**Supplementary Note: Sequential substitutions in a nanobody modelled against the copper-sensing repressor CsoR**

The target was CsoR, a bacterial transcriptional repressor that responds to copper; the chain used may be one domain of it.

Target sequence: MDDKTQMDAVHRLKSISGHINGIVRMLEEDRYCIDVIKQIQAAQTALSRVSESILDAHLRTCVTTAIQHDDQHERERVLGDVVEVFRYSNK

The binder was a nanobody of 113 residues, numbered sequentially along the chain shown rather than by an antibody scheme.

Starting binder sequence: EVQLVESGGGVVQPGGSLRLSCVASRIPIGLHFMAWYRQTPGNQRDWLATIDVDDKTEYADSVKGRFTVSRDNAKNTVYLQMNSLRPEDTALYYCRDLLFGYWGQGTLVTVSS

Predicted structure:
């Protein structure tokens, strides 16, 4: 994963961390529970999008390199990793 | 659909100032970290500044002291005040919602003598 993609993911995760701290403050202020739940769901969506961005960067670098080098064993390993990630996302 | 629309770009002389605006639709910017980036041809987008939900700000070293990010939650708008502009600040400037990762389409700033 290149430095710019890594730095972007770090910025996104820090934003999500700050958002979660904001949710804690909403609870401390006794805010309406549906509004709190909506913000929890926004955090879940934001985490999923960061995971997708990391996977996209991985596929563009490692999968493309494995295909270009015609290494069937490495291609099957990388494809297996992708399938495993997909299975966890769907449970 | 979420949209971020930047405006305020233009041509300015070195040492000049510009204020960029980013109007957001369908996201409440007061609940999101918002950021500004810029891009020169052939390069990746560079992070410049972030404003968090508590209005705390962070800046890249290249712009610290010259650029100020702020927002107006009533107008759902984020601003970038750019002072003491230099020719190396010439770029396409993007607003970004860091929570969901949305990008605006960009506004061009040209600093030339």
């Amino acid at each position: 994963m290149d430095d710019k993609t890594q730095m972007d993911a770090v910025h996104r995760l820090k934003s999500i961390s700050g958002h979660i701290n904001g949710i804690v403050r909403m609870l401390e202020e006794d805010r309406y529970c549906i509004d709190v739940i909506k913000q929890i769901q926004a955090a879940q969506t934001a985490l999923s999008r960061v995971s997708e961005s990391i996977l996209d960067a991985h596929l563009r670098t490692c999968v493309t390199t494995a295909i270009q080098h015609d290494d069937q064993h490495e291609r099957e390993r990388v494809l297996g990793d992708v399938v495993e990630v997909f299975r966890y996302s769907n449970k | 659909e979420v949209q971020l629309v930047e405006s305020g770009g233009g041509v300015v002389q070195p040492g000049g100032s510009l204020r960029l605006s980013c109007v957001a639709s369908r996201i409440p910017i007061g609940l999101h970290f918002m950021a500004w980036y810029r891009q020169t041809p052939g390069n990746q987008r560079d992070w410049l500044a972030t404003i968090d939900v508590d209005d705390k700000t962070e800046y890249a070293d290249s712009v610290k002291g010259r650029f100020t990010v702020s927002r107006d939650n009533a107008k759902n708008t984020v601003y970038l005040q750019m002072n003491s502009l230099r020719p190396e600040d010439t770029a396409l400037y993007y607003c970004r919602d860091l929570l969901f990762g949305y990008w605006g389409q960009g506004t061009l700033v040209t600093v030339s003598s």

All structures, gains, losses and null results described here were computed, not measured. Whether any of these designs binds in reality is unknown.

The modelled site on CsoR was mostly helical, with D2 in a loop. It combined charged target residues (K4, D8, R12, R25, R49) with a small greasy patch (I16, A42, A46). In the starting binder, CDR3 supplied much of the contact. Binder R96 formed a salt bridge with target D8, L99 lay against I16, H19 and A46, F100 covered A42, T45, A46 and R49, and Y102 hydrogen-bonded to R49. From CDR1, F33 rested on K14, S15 and G18. From CDR2, D54 paired with R25. The framework added D46, in a salt bridge with K4, along with Q44 and W47. Each trial below was compared with the incumbent, the best design up to that point.

Trial 1. The double swap L31N/F100W, in CDR1 and CDR3, was predicted to be worse than the incumbent, here the starting design, which was retained. L31 had made only slight contact with target H19 and Q39, whereas F100 had covered A42, T45, A46 and R49 and hydrogen-bonded to R12 through its backbone. Neither new side chain was placed with confidence. Tryptophan's extra bulk may have suited the small patch poorly, but the two swaps were not separated.

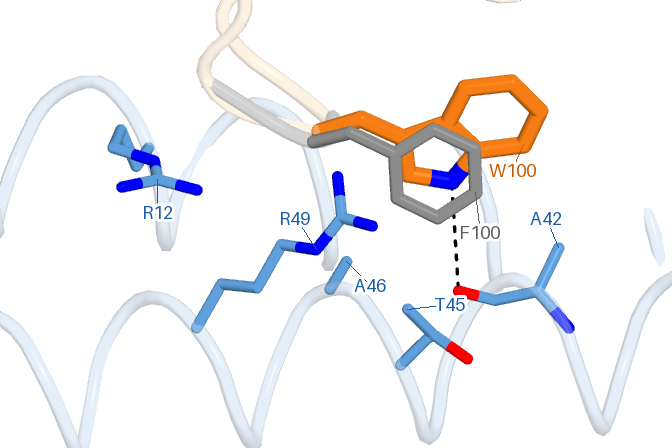
Close-up of F100W, with the old side chain in gray, the new one in orange and target residues R12, A42, T45, A46 and R49 in blue. The close-ups each come from a single predicted structure, whose polar contacts are dashed; the description keeps to bonds found in a majority of the models.

Trial 2. Following F33S/G101E, in CDR1 and CDR3, the complex showed impaired predicted binding, and the incumbent stayed. F33 had lain against target K14, S15 and G18, while G101 had only grazed R12. The model settled on no reliable position for either replacement. Serine offers far less surface than phenylalanine, which may have cost contact, though the share owed to G101E remained unknown.

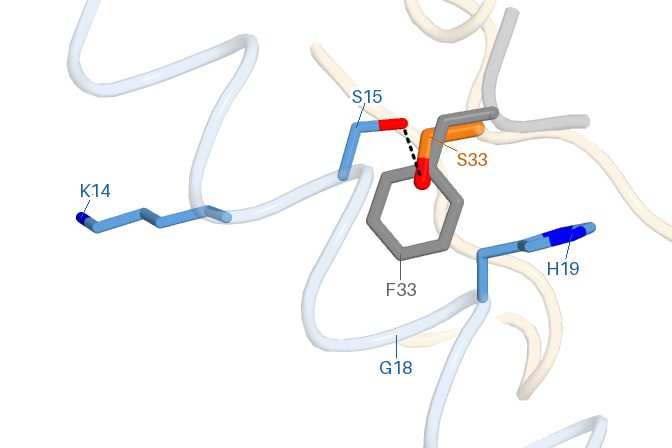
Close-up of F33S with target residues K14, S15, G18 and H19.

Trial 3. When V53N was introduced into CDR2 of the incumbent, predicted binding improved, and the swap was carried forward. V53 had made only light contact with target R25. The side chain of N53 instead hydrogen-bonded to the backbone of G18, and binder L31 now packed against Q39. Asparagine's polar side chain can form a hydrogen bond that valine's cannot, which probably contributed to the gain.

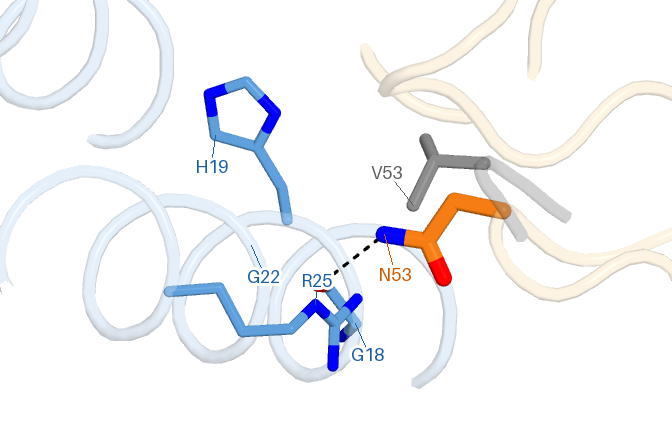
Close-up of V53N with target residues G18, H19, G22 and R25.

Trial 4. F100Y, in CDR3, was predicted to be about equivalent to the incumbent, which was kept. F100 had covered target A42, T45, A46 and R49, with backbone hydrogen bonds to R12 and R49. Y100 kept both backbone bonds and the packing on A42, T45 and R49, but no longer packed on A46. The two aromatic rings are similar in size, which may be why the added hydroxyl made little difference.

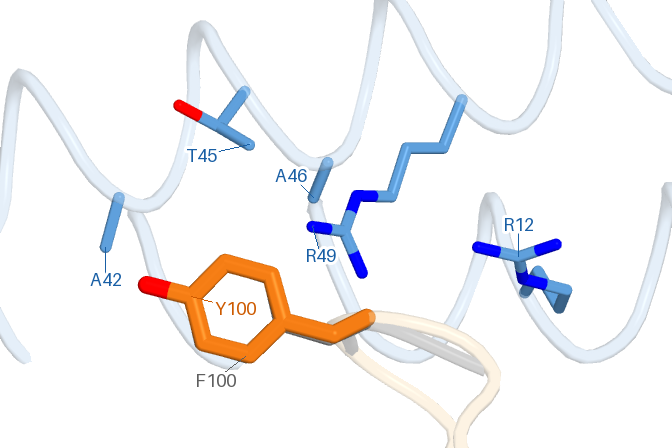
Close-up of F100Y with target residues R12, A42, T45, A46 and R49.

Trial 5. Following G101L/Y102I, two neighboring swaps in CDR3, predicted binding was severely impaired, and neither was retained. Y102 had hydrogen-bonded to target R49 and packed against it; G101 had made slight contact with R12. Both new residues were left without a dependable placement. Isoleucine cannot replace the hydrogen bond from tyrosine's side chain, a likely part of the loss, but the effect of G101L was not isolated.

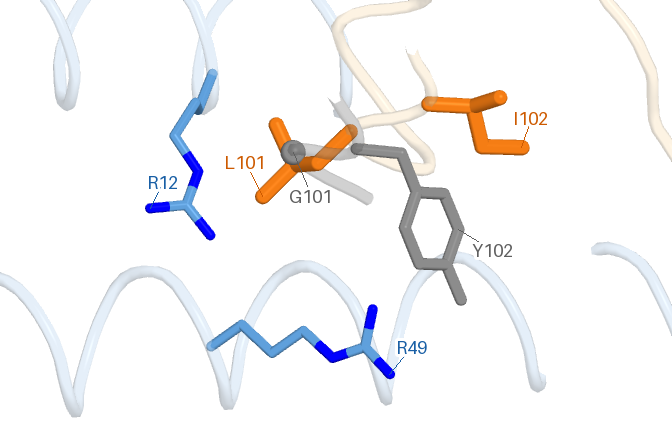
Close-up of G101L and Y102I with target residues R12 and R49.

Trial 6. When R96K was introduced into CDR3 of the incumbent, predicted binding declined sharply, and the incumbent stood. R96 had formed a salt bridge with target D8 while sitting near the like-charged R12. K96 had no confidently modelled position. Lysine keeps the positive charge, so charge alone did not appear to be enough here; the contacts do not show what arginine provided beyond it.

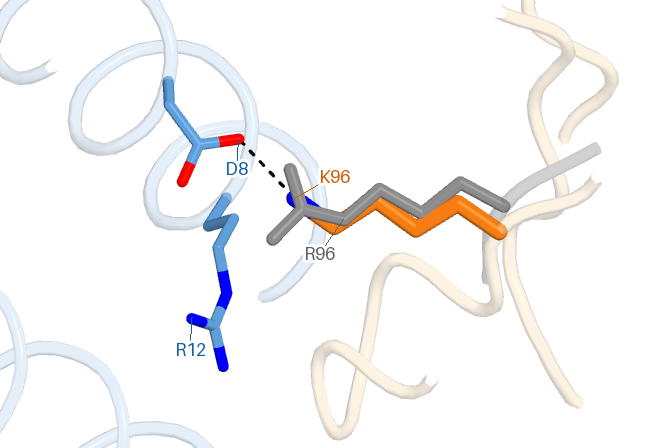
Close-up of R96K with target residues D8 and R12.

Trial 7. F33L, in CDR1, was predicted to be far worse than the incumbent and was not carried forward. F33 had packed on target K14, S15 and G18, and the model gave L33 no trustworthy placement. Leucine is also greasy but lacks the aromatic ring, so hydrophobicity by itself did not seem to satisfy this position. The contacts do not explain why the predicted loss was so large.

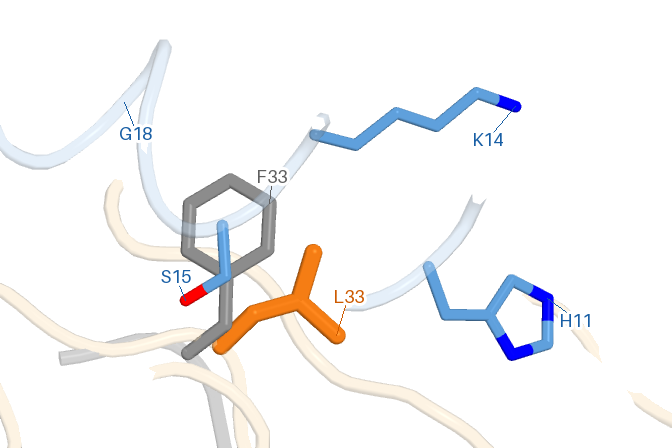
Close-up of F33L with target residues H11, K14, S15 and G18.

Trial 8. Following L99W/G101E, both in CDR3, the complex showed greatly impaired predicted binding, and the incumbent remained. L99 had packed on target I16, H19 and A46, with a backbone hydrogen bond to S15, while G101 had lightly touched R12. Neither W99 nor E101 was positioned reliably. Tryptophan is much larger than leucine and may have been too bulky for this spot, although the pair leaves the blame undivided.

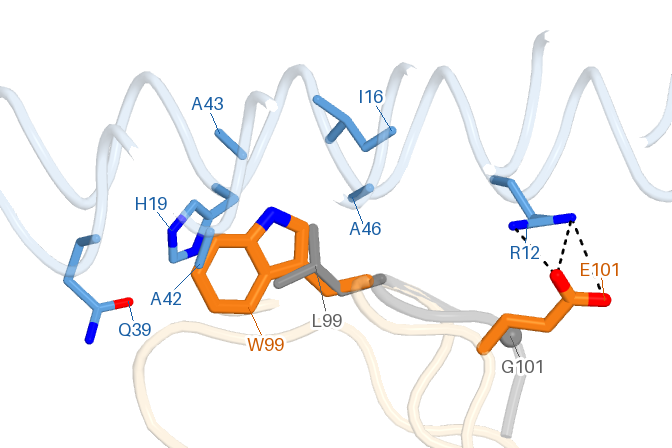
Close-up of L99W and G101E with target residues R12, I16, H19, Q39, A42, A43 and A46.

Trial 9. When L99S was introduced into CDR3 of the incumbent, predicted binding declined, and the swap was dropped. The leucine had rested on target I16, H19 and A46 and had a backbone hydrogen bond to S15. S99 could not be placed with confidence. Serine is small and polar, so it probably could not make up for the greasy contact with I16 and A46.

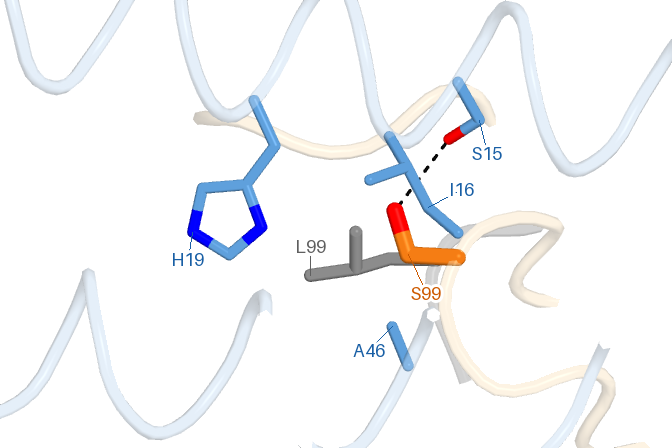
Close-up of L99S with target residues S15, I16, H19 and A46.

Trial 10. F100L, in CDR3, was predicted to be better than the incumbent and joined V53N in the new one. F100 had covered target A42, T45, A46 and R49. L100 packed only on T45 and A46, while the backbone hydrogen bonds to R12 and R49 persisted. The gain therefore came with fewer packing contacts. A smaller greasy side chain may suit these small target residues, but the contacts alone do not establish that.

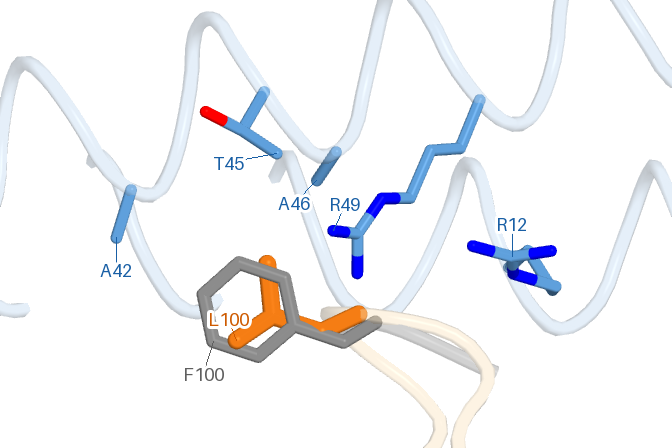
Close-up of F100L with target residues R12, A42, T45, A46 and R49.

Trial 11. Following L99F, in CDR3, the complex showed impaired predicted binding, and the incumbent was unchanged. F99 kept the packing on target I16, H19 and A46 and added A42 and A43, and its backbone bond moved from R12 to S15. Binder F33 also gained a backbone bond to S15. Elsewhere, L31 lost its backbone bond to H19 and its packing on Q39, and L100 no longer packed on T45. The larger ring may have gained its contacts at its neighbors' expense.

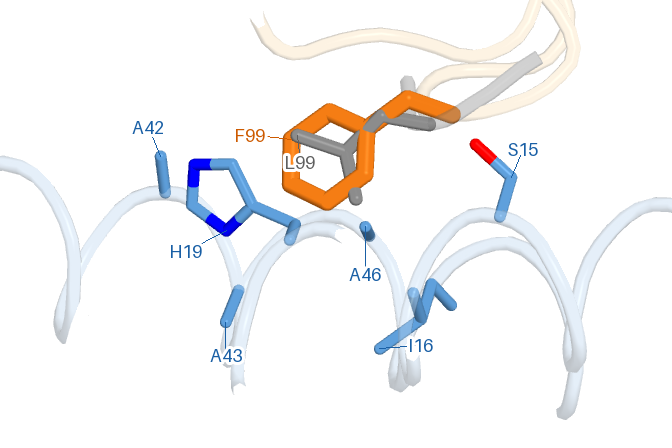
Close-up of L99F with target residues S15, I16, H19, A42, A43 and A46.

Trial 12. When P28I/L99F was introduced into the incumbent, predicted binding declined sharply, and neither swap was kept. P28, in CDR1, had no steady target contact, and neither did I28. F99 again reached target A42 and A43, L31 again lost its contacts with H19 and Q39, and F33 no longer packed on G18. L99F alone had been predicted worse; the contacts do not show what P28I added.

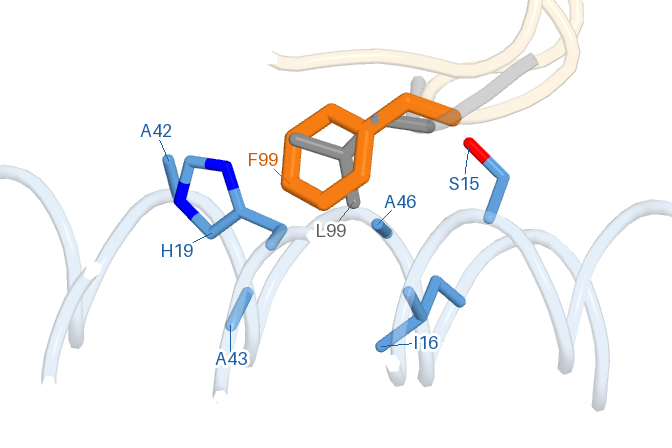
Close-up of L99F, from the trial that paired it with P28I, with target residues S15, I16, H19, A42, A43 and A46.

Trial 13. F33G/D55G, in CDR1 and CDR2, was predicted to be better than the incumbent, and both swaps were carried forward. F33 had packed on target K14, S15 and G18; G33 gave up that packing but hydrogen-bonded to S15 through its backbone. Residue 55 had no steady target contact before or after. Binder L31 now packed on H19 and N53 on G18. Removing the bulky ring may have let these neighbors settle closer, but the two glycines were never tested apart.

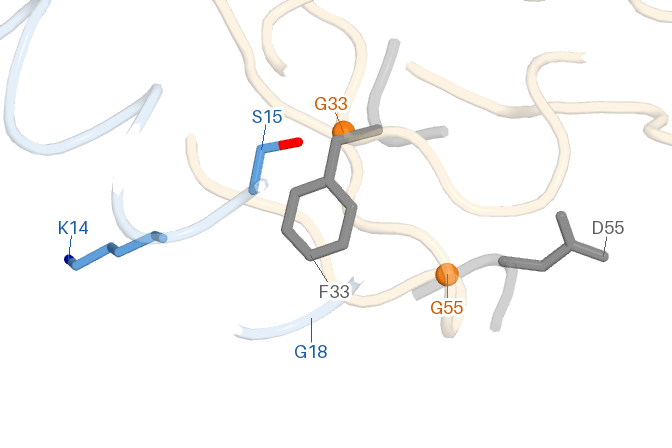
Close-up of F33G and D55G with target residues K14, S15 and G18.

Trial 14. Following L99F/L100Y, adjacent swaps in CDR3, predicted binding was about unchanged, and the incumbent was kept. F99 held its backbone bond to target S15 and extended its packing to A42 and A43. Y100 retained the backbone bonds to R12 and R49 and packed on T45 and R49, but not A46. L31 lost its packing on Q39. Gains and losses may have offset each other, so two larger rings were tolerated together without a predicted benefit.

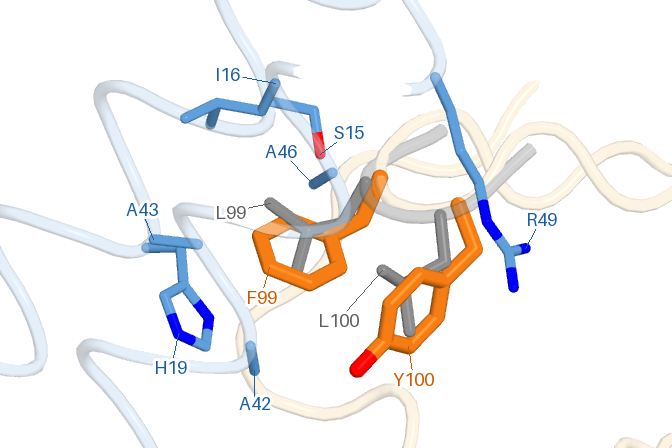
Close-up of L99F and L100Y with target residues S15, I16, H19, A42, A43, A46 and R49.

Trial 15. When E58Y/L98S was introduced into CDR2 and CDR3 of the incumbent, predicted binding declined sharply, and the incumbent held. E58 had only brushed target H11, whereas L98 had packed on H11 and made a backbone hydrogen bond to R12. Neither replacement had a well-supported position. Serine's small polar side chain probably lost the packing on H11, but E58Y may also have contributed.

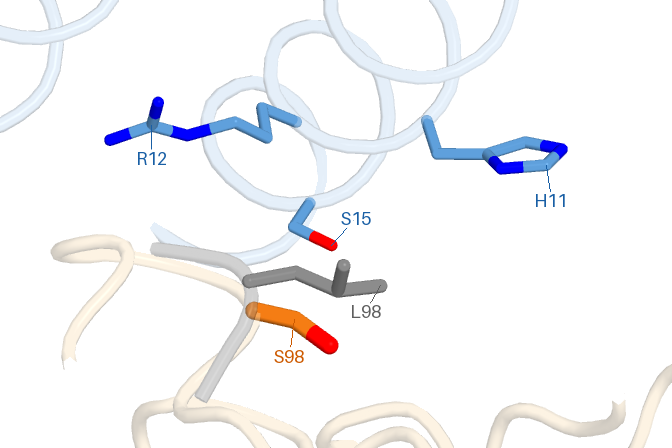
Close-up of L98S with target residues H11, R12 and S15.

Trial 16. D54P/R96L, in CDR2 and CDR3, was predicted to be far worse than the incumbent, and neither swap was retained. D54 had formed a salt bridge with target R25, and R96 one with D8. Both replacements were modelled without a confident position. Proline and leucine carry no side-chain charge, so neither salt bridge could be kept. That is the likely reason for the loss, though not how it was divided.

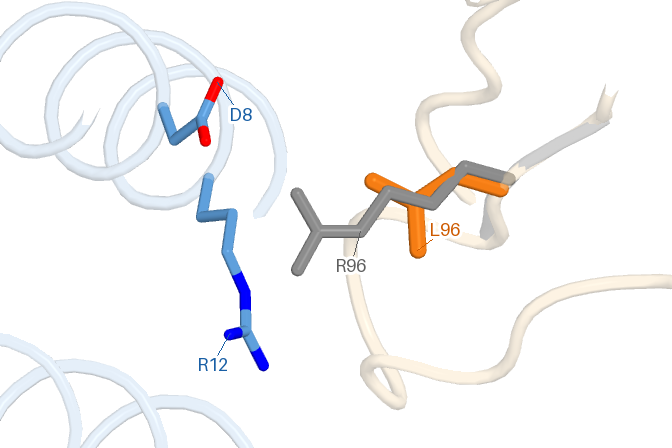
Close-up of R96L with target residues D8 and R12.

Trial 17. Following L100K, in CDR3, the complex showed impaired predicted binding, and the incumbent stayed. L100 had packed on target T45 and A46, with backbone bonds to R12 and R49; K100 kept only the bond to R49. New contacts arose elsewhere, including a salt bridge from binder E58 to K14, but L98 lost its backbone bond to R12 and Y102 its bond to R49. A positive charge near two target arginines was probably unfavorable.

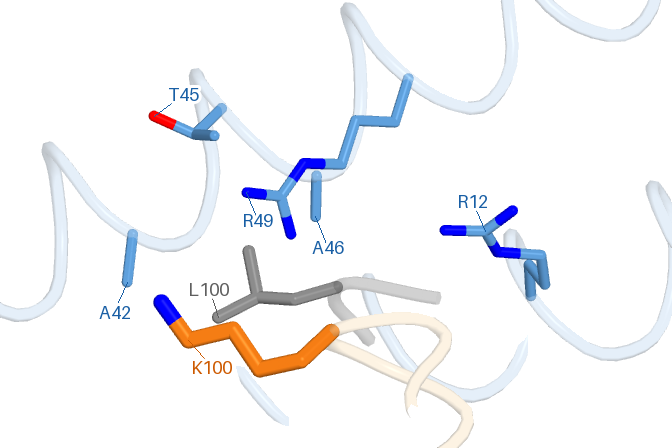
Close-up of L100K with target residues R12, A42, T45, A46 and R49.

Trial 18. When L31W was introduced into CDR1 of the incumbent, predicted binding declined sharply, and leucine was kept. L31 had packed on target H19, G22 and Q39. W31 still packed on H19 and G22 but exchanged Q39 for M26, and binder L99 lost its backbone bond to S15. Tryptophan's greater bulk may have disturbed the neighboring contacts, though the changes seem modest for so large a predicted loss.

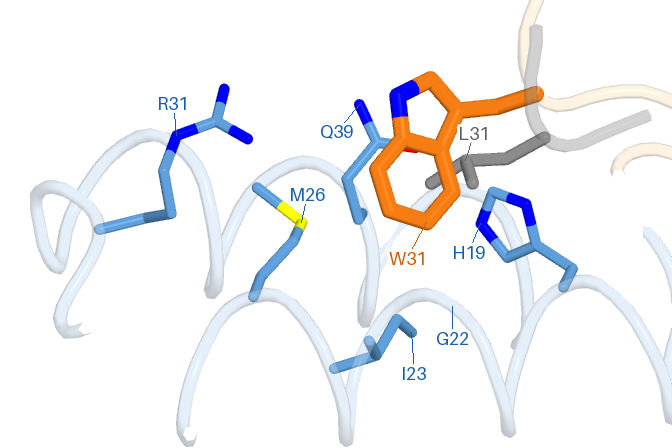
Close-up of L31W with target residues H19, G22, I23, M26, R31 and Q39.

Trial 19. G101Q, in CDR3, was predicted to be worse than the incumbent and was not adopted. G101 had barely met target R12; Q101 hydrogen-bonded to R12 and packed against it. In exchange, L98 lost its backbone bond to R12, L99 its backbone bond to S15, and Q44 its packing on K4. The longer side chain made a contact of its own, but probably at the cost of several around it.

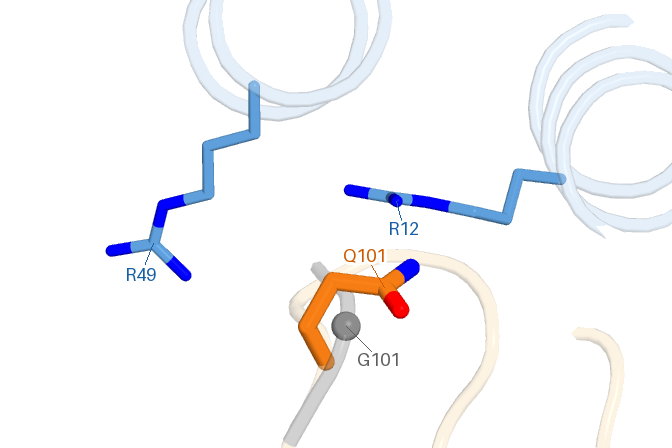
Close-up of G101Q with target residues R12 and R49.

The best design overall was the incumbent set in trial 13, which carried V53N, F100L, F33G and D55G. It was predicted to be far better than the starting binder, with moderate confidence in its modelled interface.

Best binder sequence: EVQLVESGGGVVQPGGSLRLSCVASRIPIGLHGMAWYRQTPGNQRDWLATIDNDGKTEYADSVKGRFTVSRDNAKNTVYLQMNSLRPEDTALYYCRDLLLGYWGQGTLVTVSS

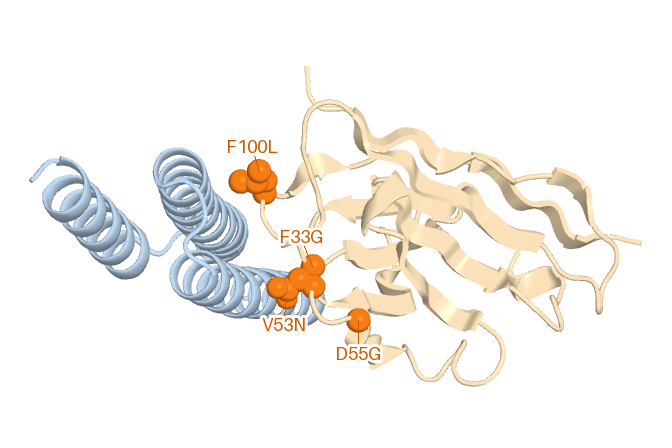
The whole final complex, with the target in pale blue, the binder in pale orange and the side chains that differ from the start as orange spheres.

What this target wants from a binder, as far as the predictions go, is charge matched at the edges and modest greasy side chains between. They favored arginine at 96, facing target D8: lysine was much worse, and leucine failed in a pair. Aspartate at 54, opposite R25, and tyrosine at 102, beside R49, also look important, though each was tested only alongside another swap. D46, opposite K4, was never varied.

At 99 the predictions favored leucine against I16, H19 and A46. Serine was worse, and phenylalanine was worse alone but neutral when paired with L100Y. At 100, leucine did better than phenylalanine, tyrosine roughly matched phenylalanine, and lysine was worse. Leucine also remained the best choice seen at 31 and 98, although L98 was challenged only within a pair.

Asparagine at 53 was favored for its side-chain bond to the backbone of G18. Glycine at 33 was favored only together with D55G, while leucine there did poorly. Glycine at 101 is best left alone: glutamine was worse by itself, and every pair that changed it also lost. The predictions advise against added bulk at 31, positive charge at 100, and any new contact that costs its neighbors theirs.